Student: The target is a lipoyl-binding domain-containing protein from Planctomycetia.

Target sequence: MEYEVLVPEMDLPTATLTLSGWLANSGDQVESGSPLCEVCAGDILVEIAARHEGIFHRSLLEVDECLAVGMPLGVIEISE

Starting binder: QLSIIEIYIIAARAAESLEEAEEIYKLLNEYVAENYPESPPAYFRPDPEKFESISEEEREEARRQAQELLAQQ

Structure prediction before any mutation:
Amino acid sequence: MEYEVLVPEMDLPTATLTLSGWLANSGDQVESGSPLCEVCAGDILVEIAARHEGIFHRSLLEVDECLAVGMPLGVIEISE
Amino acid sequence: QLSIIEIYIIAARAAESLEEAEEIYKLLNEYVAENYPESPPAYFRPDPEKFESISEEEREEARRQAQELLAQQ
């Protein structure tokens, strides 16, 4: 079973969203609250964390790539 | 109409110091955690590099915007 991690709706004023960094990598075991990545929205940094435990599989997005609301950042796989 | 998230962000941009902005973002993060439990957890904070580069003129404009928006509420 997989849970998608999406760029959340943030109601930000017209700011370009970019990936600032990865805090977890593919194959990592994560828990609820584990930091996954950081997004930059102008003068704002937003840390996206896991809601569920499992194995994180990050997307192929690289730092400084542009993001959009609803874009997949990765999935959290629950084995079995 | 502005969301509560947008109001917090505008207030943080009007802050006199990075420390004050960080405290305002703490309040936003508590609000989001209480009111959006179904979304992926997201924790907002100011970018220190960009916050420190804001001119006094830009900060005053943020204050005017914040006051105008509160007056509309």

Tutor: All structures and binding outcomes here are computed predictions, not measurements.

Student: The first mutant combines P37D, E38W and R45P. Binder Pro37 has a backbone hydrogen bond to target Arg51, which binder Glu38 only grazes. Binder Arg45 pairs backbones with target Leu45 and forms a salt bridge with target Glu38. Would this mutant bind less well than the start?

Tutor: Yes, far less well by prediction, so the start remains our working design. The mutant cannot be placed reliably on the target. Proline lacks the backbone NH used in strand pairing, making R45P a suspect, though the edits aren't separated.

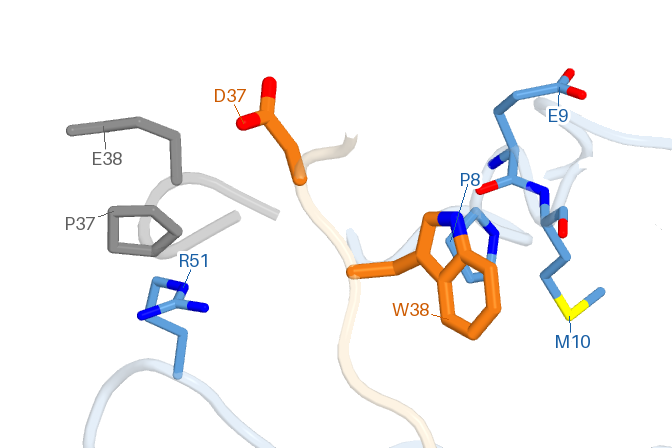
E38W and P37D, overlaid on the earlier pose near target Glu9 and Arg51, with old side chains gray, new ones orange and target residues blue. The close-ups each come from a single predicted structure, whose polar contacts are dashed; the text follows the consensus of the predictions, so the two can differ.

Student: Ile9, in the binder's first helix, rests against target Leu12 and Ile44. In what direction, if any, would I9Y move binding?

Tutor: Downward, in the prediction. Tyrosine keeps the contact with target Ile44 and hydrogen-bonds to target Asp43, while binder Ile5 takes over at target Leu12. The ring may be too bulky here for the new bond to compensate.

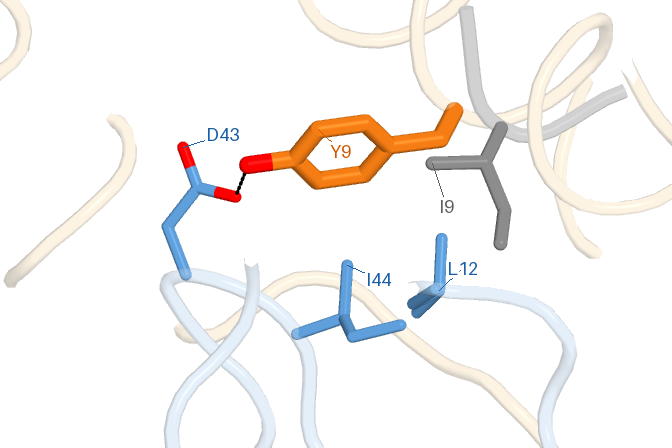
I9Y beside target Leu12, Asp43 and Ile44.

Student: What does I9A, replacing that same isoleucine, do to the strength of the complex?

Tutor: It is predicted to strengthen it, and I9A enters the working design. Alanine still touches target Ile44. Binder Ile5 and Glu6 now reach target Leu12, and binder Ser3 hydrogen-bonds to the backbone of target Asp11. A smaller side chain probably lets the helix settle against that loop.

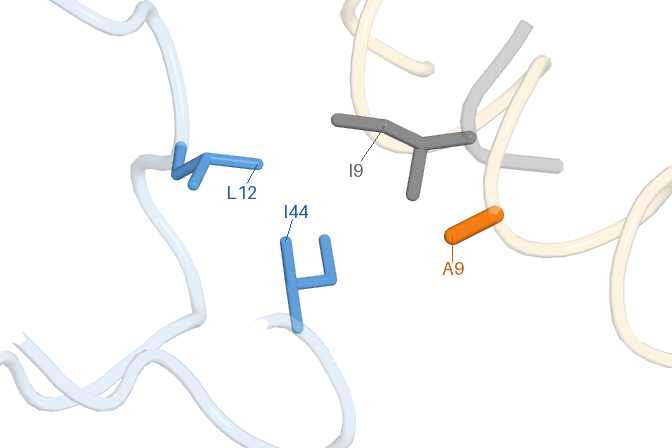
I9A beside target Leu12 and Ile44.

Student: Next come A33E, P41D and P48E. Binder Ala33 has no lasting target contact, and binder Pro48 brushes target Leu45. Pro41, in the binder's strand, pairs backbones with target Ala49 and lies against it, Ala50 and Arg51. How does this mutant stack up against the working design?

Tutor: Behind it on predicted binding. Asp41 keeps the pairing but leaves target Ala50, neither glutamate makes steady contact, and binder Asp47 stops packing against target Asp43. No single edit can be blamed.

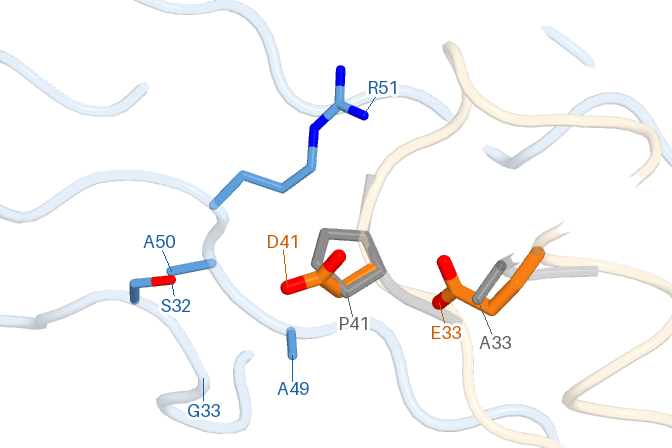
P41D and A33E, with target Ala49, Ala50 and Arg51.

Student: Were the binder to carry only P41K at that strand position, how would it fare?

Tutor: Likely on par with the working design, which keeps proline. Lysine preserves the pairing with target Ala49, loses target Ala50 and hydrogen-bonds to target Ser32. The backbone may matter more here than the side chain.

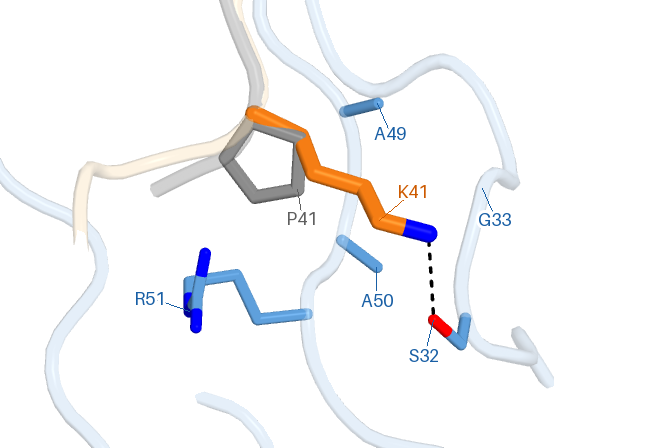
P41K near target Ser32, Ala49 and Arg51.

Student: Pro48, in the binder's third helix, only skims target Leu45. Would P48F bind less well than the working design?

Tutor: Yes, the predicted loss is large. Phenylalanine finds no stable target contact, although binder Arg45 gains a salt bridge to target Glu47. The contacts don't explain the drop; perhaps proline's rigidity shapes the turn out of the strand.

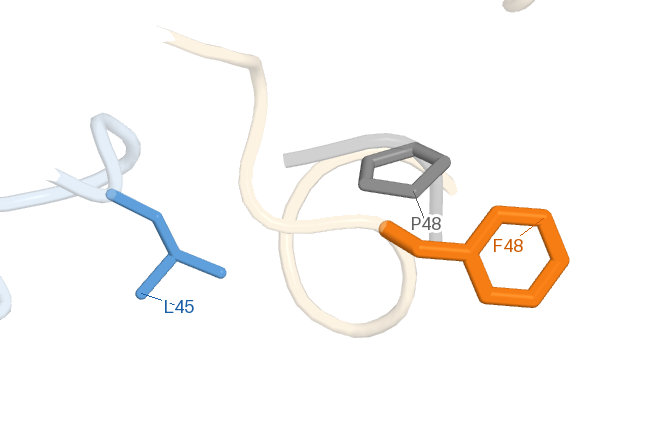
P48F with target Leu45.

Student: Take S3H, Y43F and D47T. Binder Ser3 hydrogen-bonds to target Asp11, and binder Tyr43 pairs backbones with target Glu47. Binder Asp47, in a loop, pairs with target Asp43 and touches target Leu45. Which way, if any, would binding move?

Tutor: Sharply downward, as modelled. The backbone pairings survive, but His3 loses the hydrogen bond, Thr47 trades target Leu45 for another bond to target Asp43, and binder Glu6 leaves target Leu12. Any of these losses could contribute.

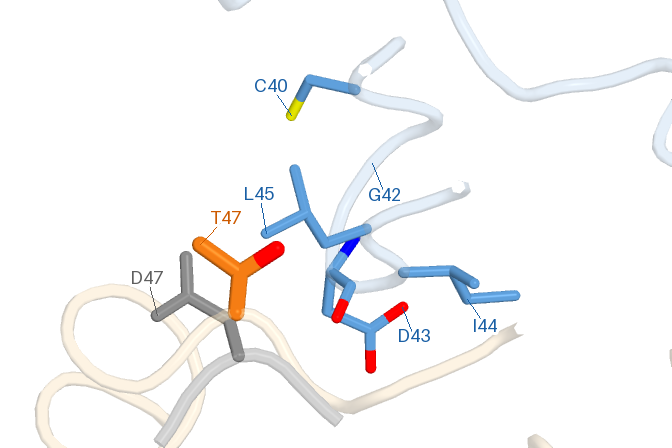
D47T near target Asp43, Ile44 and Leu45.

Student: Back to binder Pro41, lying along target Ala49 to Arg51. What does P41M do to the strength of the complex?

Tutor: Nothing notable is predicted, so it isn't kept. Methionine exchanges target Ala50 for target Gly33 with the backbone pairing intact, again suggesting a tolerant position.

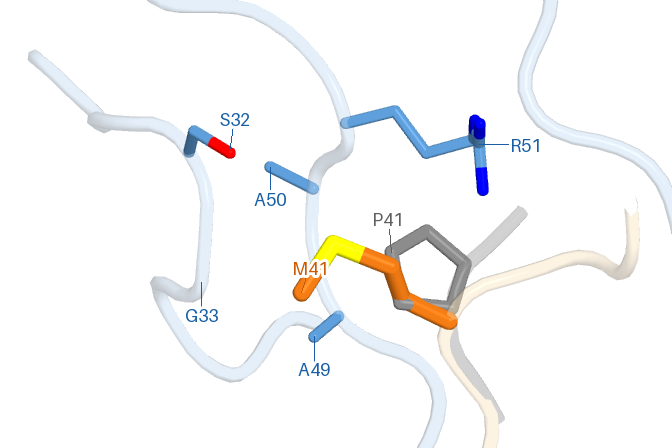
P41M near target Gly33, Ala49 and Arg51.

Student: Tyr25, in the binder's second helix, leans on target Ile44. How does Y25F compare with the working design?

Tutor: It falls behind in computed binding. Phenylalanine still meets target Ile44, so the contacts offer no explanation. The missing hydroxyl might support the binder's own fold or suit a partly exposed site.

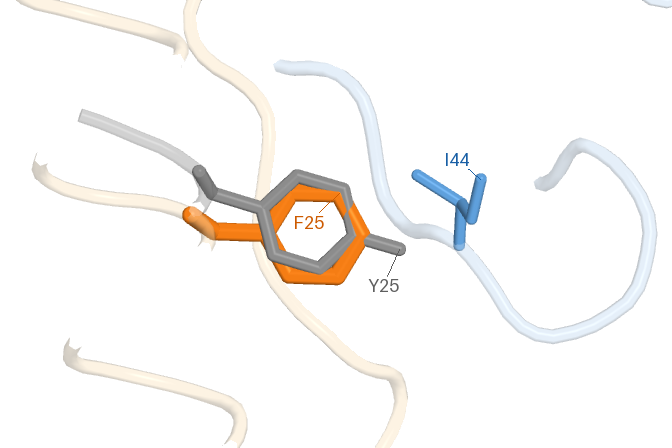
Y25F beside target Ile44.

Student: Phe44, in the binder's strand, sits against target Met10, Ile44 and Val46. How would a binder carrying F44Y fare?

Tutor: Worse than the working design, the prediction says. Tyrosine holds target Ile44 and Val46 but loses Met10. A hydroxyl is probably unwelcome in this hydrophobic patch, where it would shed water without gaining a partner.

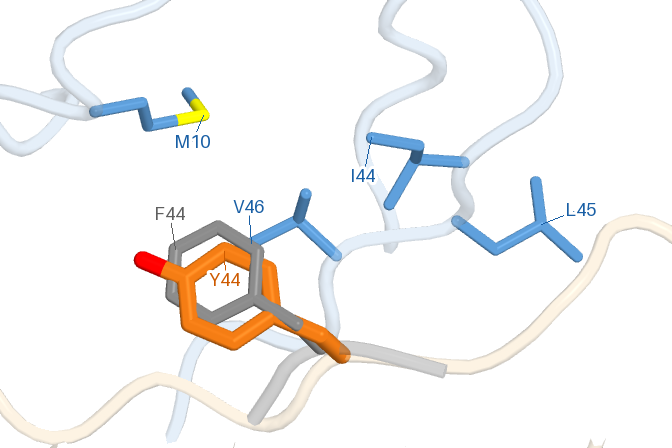
F44Y among target Met10, Ile44 and Val46.

Student: Ala42, on the same strand, hardly reaches target Val46, Glu47 and Ile48. Would A42M bind less well than the working design?

Tutor: No, it is predicted to bind far better, and A42M is carried forward. Methionine lies against target Pro8 and Val46, plausibly filling hydrophobic space that alanine leaves empty. Binder Tyr36 also gains a hydrogen bond to target Asp11, binder Glu6 shifts from target Leu12 to Pro13, and binder Phe44 gives up target Met10.

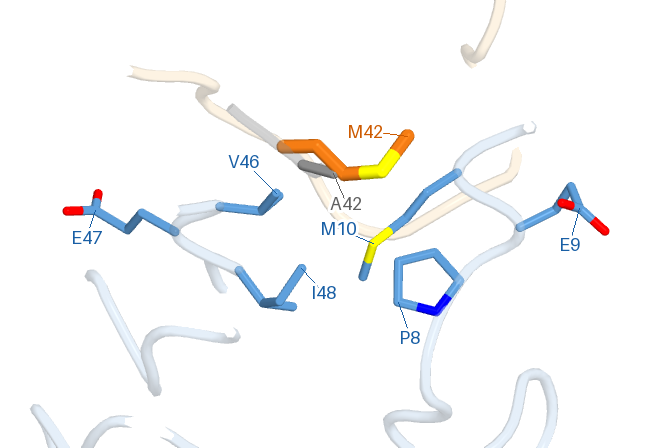
A42M near target Pro8, Val46 and Ile48.

Student: Binder Ser39, in the loop before the strand, hydrogen-bonds through its backbone to target Arg51. In what direction, if any, would S39Y move binding?

Tutor: Downward, by prediction. Tyrosine keeps that bond and touches target Glu9, but binder Tyr36 loses its hold on target Asp11. The added bulk may displace the loop.

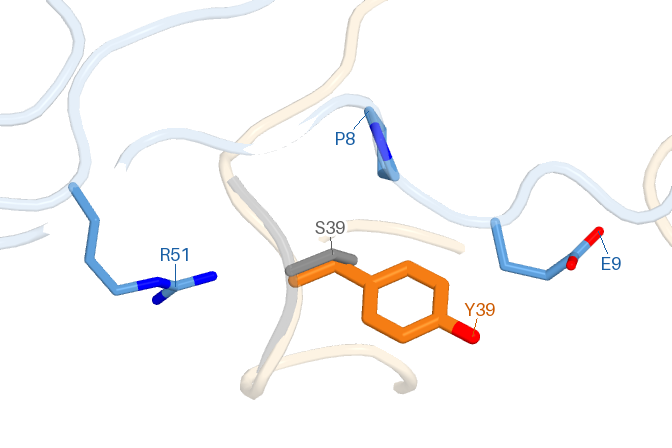
S39Y near target Pro8, Glu9 and Arg51.

Student: Now E6T, Y36K and K50E. Binder Glu6 touches target Pro13, and binder Tyr36 bonds to target Asp11. Lys50, in the binder's third helix, hydrogen-bonds to the backbone of target Gly42 and touches target Asp43. What do these edits do to the complex?

Tutor: They are expected to weaken it. Thr6 hydrogen-bonds to the backbone of target Asp11, and Lys36 forms a salt bridge with that residue, but Glu50 loses the bond to target Gly42. A negative charge beside target Asp43 may also hurt, though that edit isn't isolated.

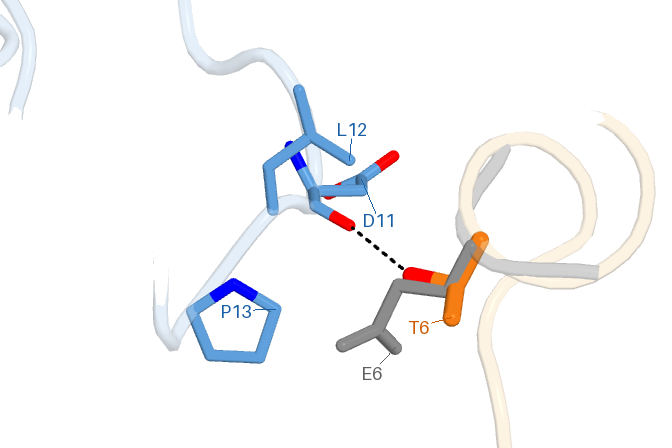
E6T beside target Asp11, Leu12 and Pro13.

Student: Ile5, in the binder's first helix, now nestles against target Met10 and Leu12. How does I5W stack up against the working design?

Tutor: Far behind on predicted binding. Tryptophan retains only target Leu12. Binder Met42 and Phe44 pick up target Met10, but packing is lost between binder Arg13 and target Asp43, and at target Pro8 and Asp11. The large ring may wedge the surfaces apart.

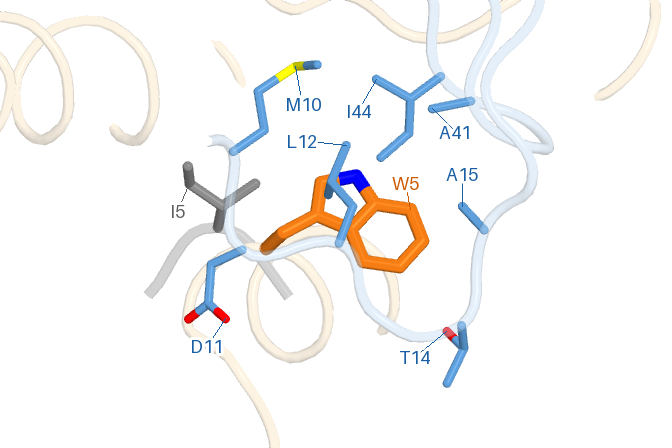
I5W near target Met10, Asp11 and Leu12.

Student: Consider A14G, S39G and P41V. Binder Ala14, in the first helix, makes no regular target contact, while binder Ser39 and Pro41 bond through their backbones to target Arg51 and Ala49, respectively. How would this mutant fare?

Tutor: Better, by prediction, so all three edits join the working design. Those backbone bonds persist, though Val41 leaves target Ala50. Binder Tyr36 adds a backbone bond to target Arg51, and binder Tyr43 meets target Ala49. Glycine may ease the loop's turn and valine suits strands, but the credit can't be divided.

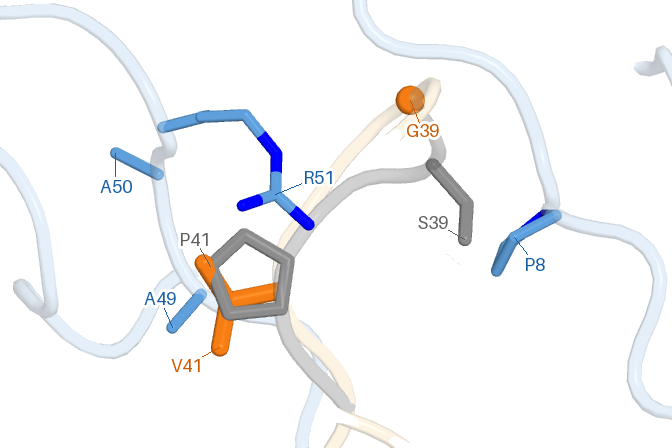
P41V and S39G near target Pro8, Ala49 and Arg51.

Student: Binder Glu6 still touches target Pro13, binder Tyr36 holds target Asp11 and Arg51, and binder Lys50 meets target Gly42 and Asp43. Would E6Q, Y36L and K50R together bind less well than the working design?

Tutor: Yes, much less well, as computed. Gln6 and Arg50 preserve the old contacts, whereas Leu36 loses target Asp11 and only grazes target Arg51. Binder Ala9 also leaves target Ile44. Leucine's side chain cannot hydrogen-bond, which makes Y36L a plausible but unproven cause.

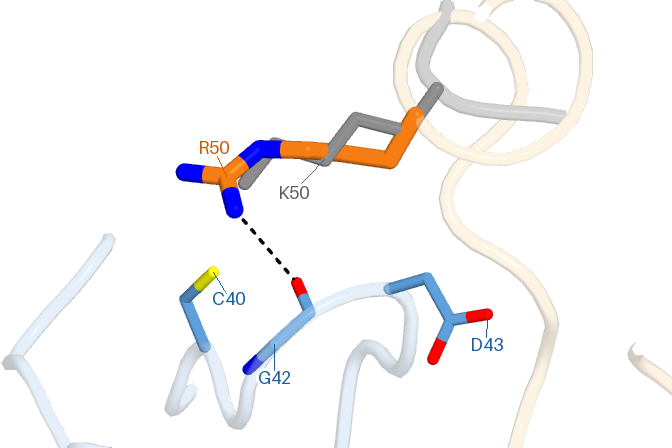
K50R near target Cys40, Gly42 and Asp43.

Student: Return to binder Ile5, against target Met10 and Leu12. Which way, if any, would I5A move binding?

Tutor: Steeply downward in the prediction. Alanine touches target Asp11 and Leu12 and gains a backbone bond to the former, but cedes target Met10 to binder Phe44. Binder Tyr36 loses its bond to target Arg51. Since tryptophan also loses Met10, this site seems to need isoleucine's size and shape.

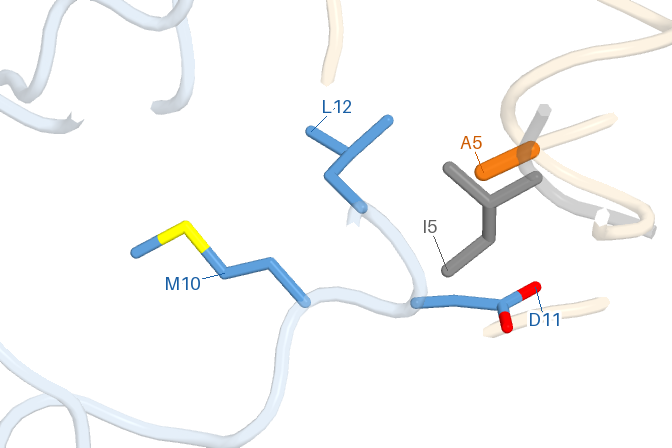
I5A beside target Met10, Asp11 and Leu12.

Student: Next are A9V, G39K and K50S. Binder Ala9 touches target Ile44, binder Gly39 bonds to target Arg51, and binder Lys50 bonds to target Gly42. What happens to the strength of the complex?

Tutor: It is predicted to fall greatly. Val9 keeps its contact and Lys39 adds a hydrogen bond to the backbone of target Glu9, but Ser50 loses target Gly42. Binder Arg13, Tyr36 and Pro40 also shed contacts. Crowding at 9 and 39 would fit the earlier mutants, and serine may be too short, but these effects are entangled.

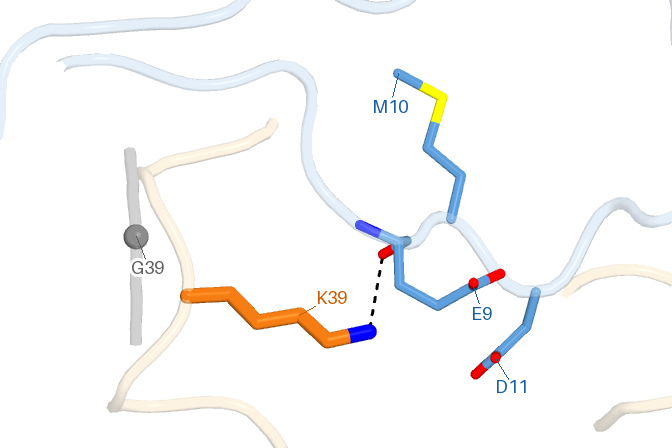
G39K near target Glu9, Met10 and Asp11.

Student: Binder Arg45 pairs backbones with target Leu45 and has that salt bridge to target Glu38. How does R45Y compare with the working design?

Tutor: Roughly level in predicted binding, so arginine stays. Tyrosine keeps the pairing, hydrogen-bonds to target Glu38 and lies across target Leu45, Val46 and Glu47. Broader packing may offset the lost salt bridge, and unlike proline, tyrosine retains the backbone NH.

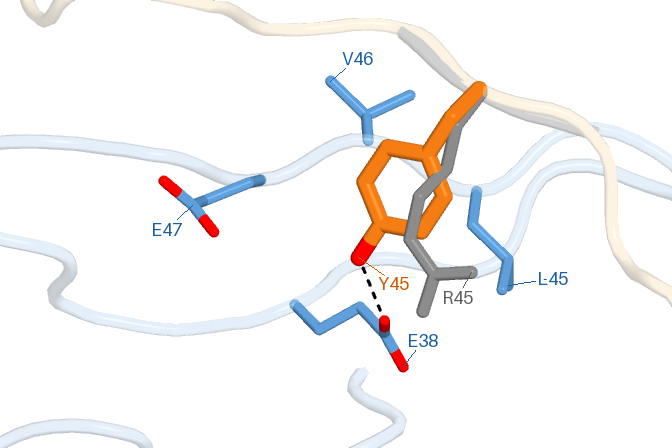
R45Y near target Glu38, Leu45, Val46 and Glu47.

Student: Which design comes out best overall?

Tutor: The one carrying I9A, A14G, S39G, P41V and A42M, which is predicted to bind far better than the start, with a confidently modelled interface.

Final binder: QLSIIEIYAIAARGAESLEEAEEIYKLLNEYVAENYPEGPVMYFRPDPEKFESISEEEREEARRQAQELLAQQ

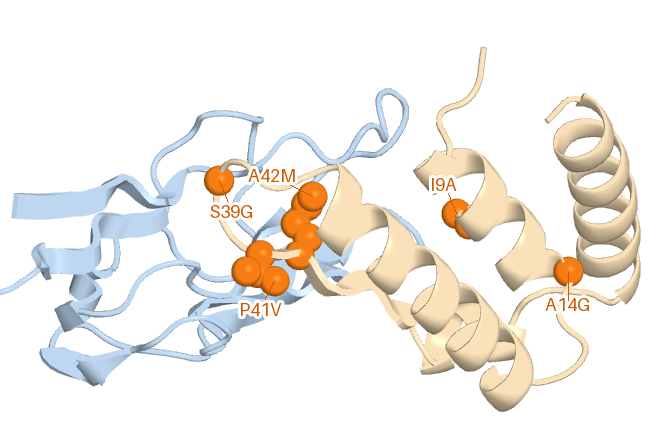
The final complex, with the target pale blue, the binder pale orange and side chains that differ from the start as orange spheres.

Student: So what does this target want from a binder?

Tutor: The predictions favor a strand laid along the target's own, with the backbones of binder residues 41, 43, 45 and 47 pairing with target Ala49, Glu47, Leu45 and Asp43. Position 41 accepts several side chains, and 45 takes arginine or tyrosine. The target's hydrophobic patch around Pro8 and Val46 favors a long nonpolar side chain at binder 42, where methionine gives the largest predicted gain, and phenylalanine over tyrosine at 44.

In the binder's helices, they favor a medium-sized hydrophobe like Ile5 against target Met10 and Leu12, with small Ala9 and an intact Tyr25 against target Ile44. Polar contacts surround these: binder Ser3 and Tyr36 with target Asp11, binder Arg13 with target Asp43, binder Lys50 with target Gly42, and the loop backbone around binder Gly39 with target Arg51. Their individual worth is less certain, since the evidence comes mostly from combined edits and Arg13 is never varied.

The predictions argue against large rings at binder 5, 9, 39 and 48, against shrinking Ile5 to alanine and, more tentatively, against proline at 45. They reward a side chain that fits its space over one that adds a contact while unsettling its neighbors.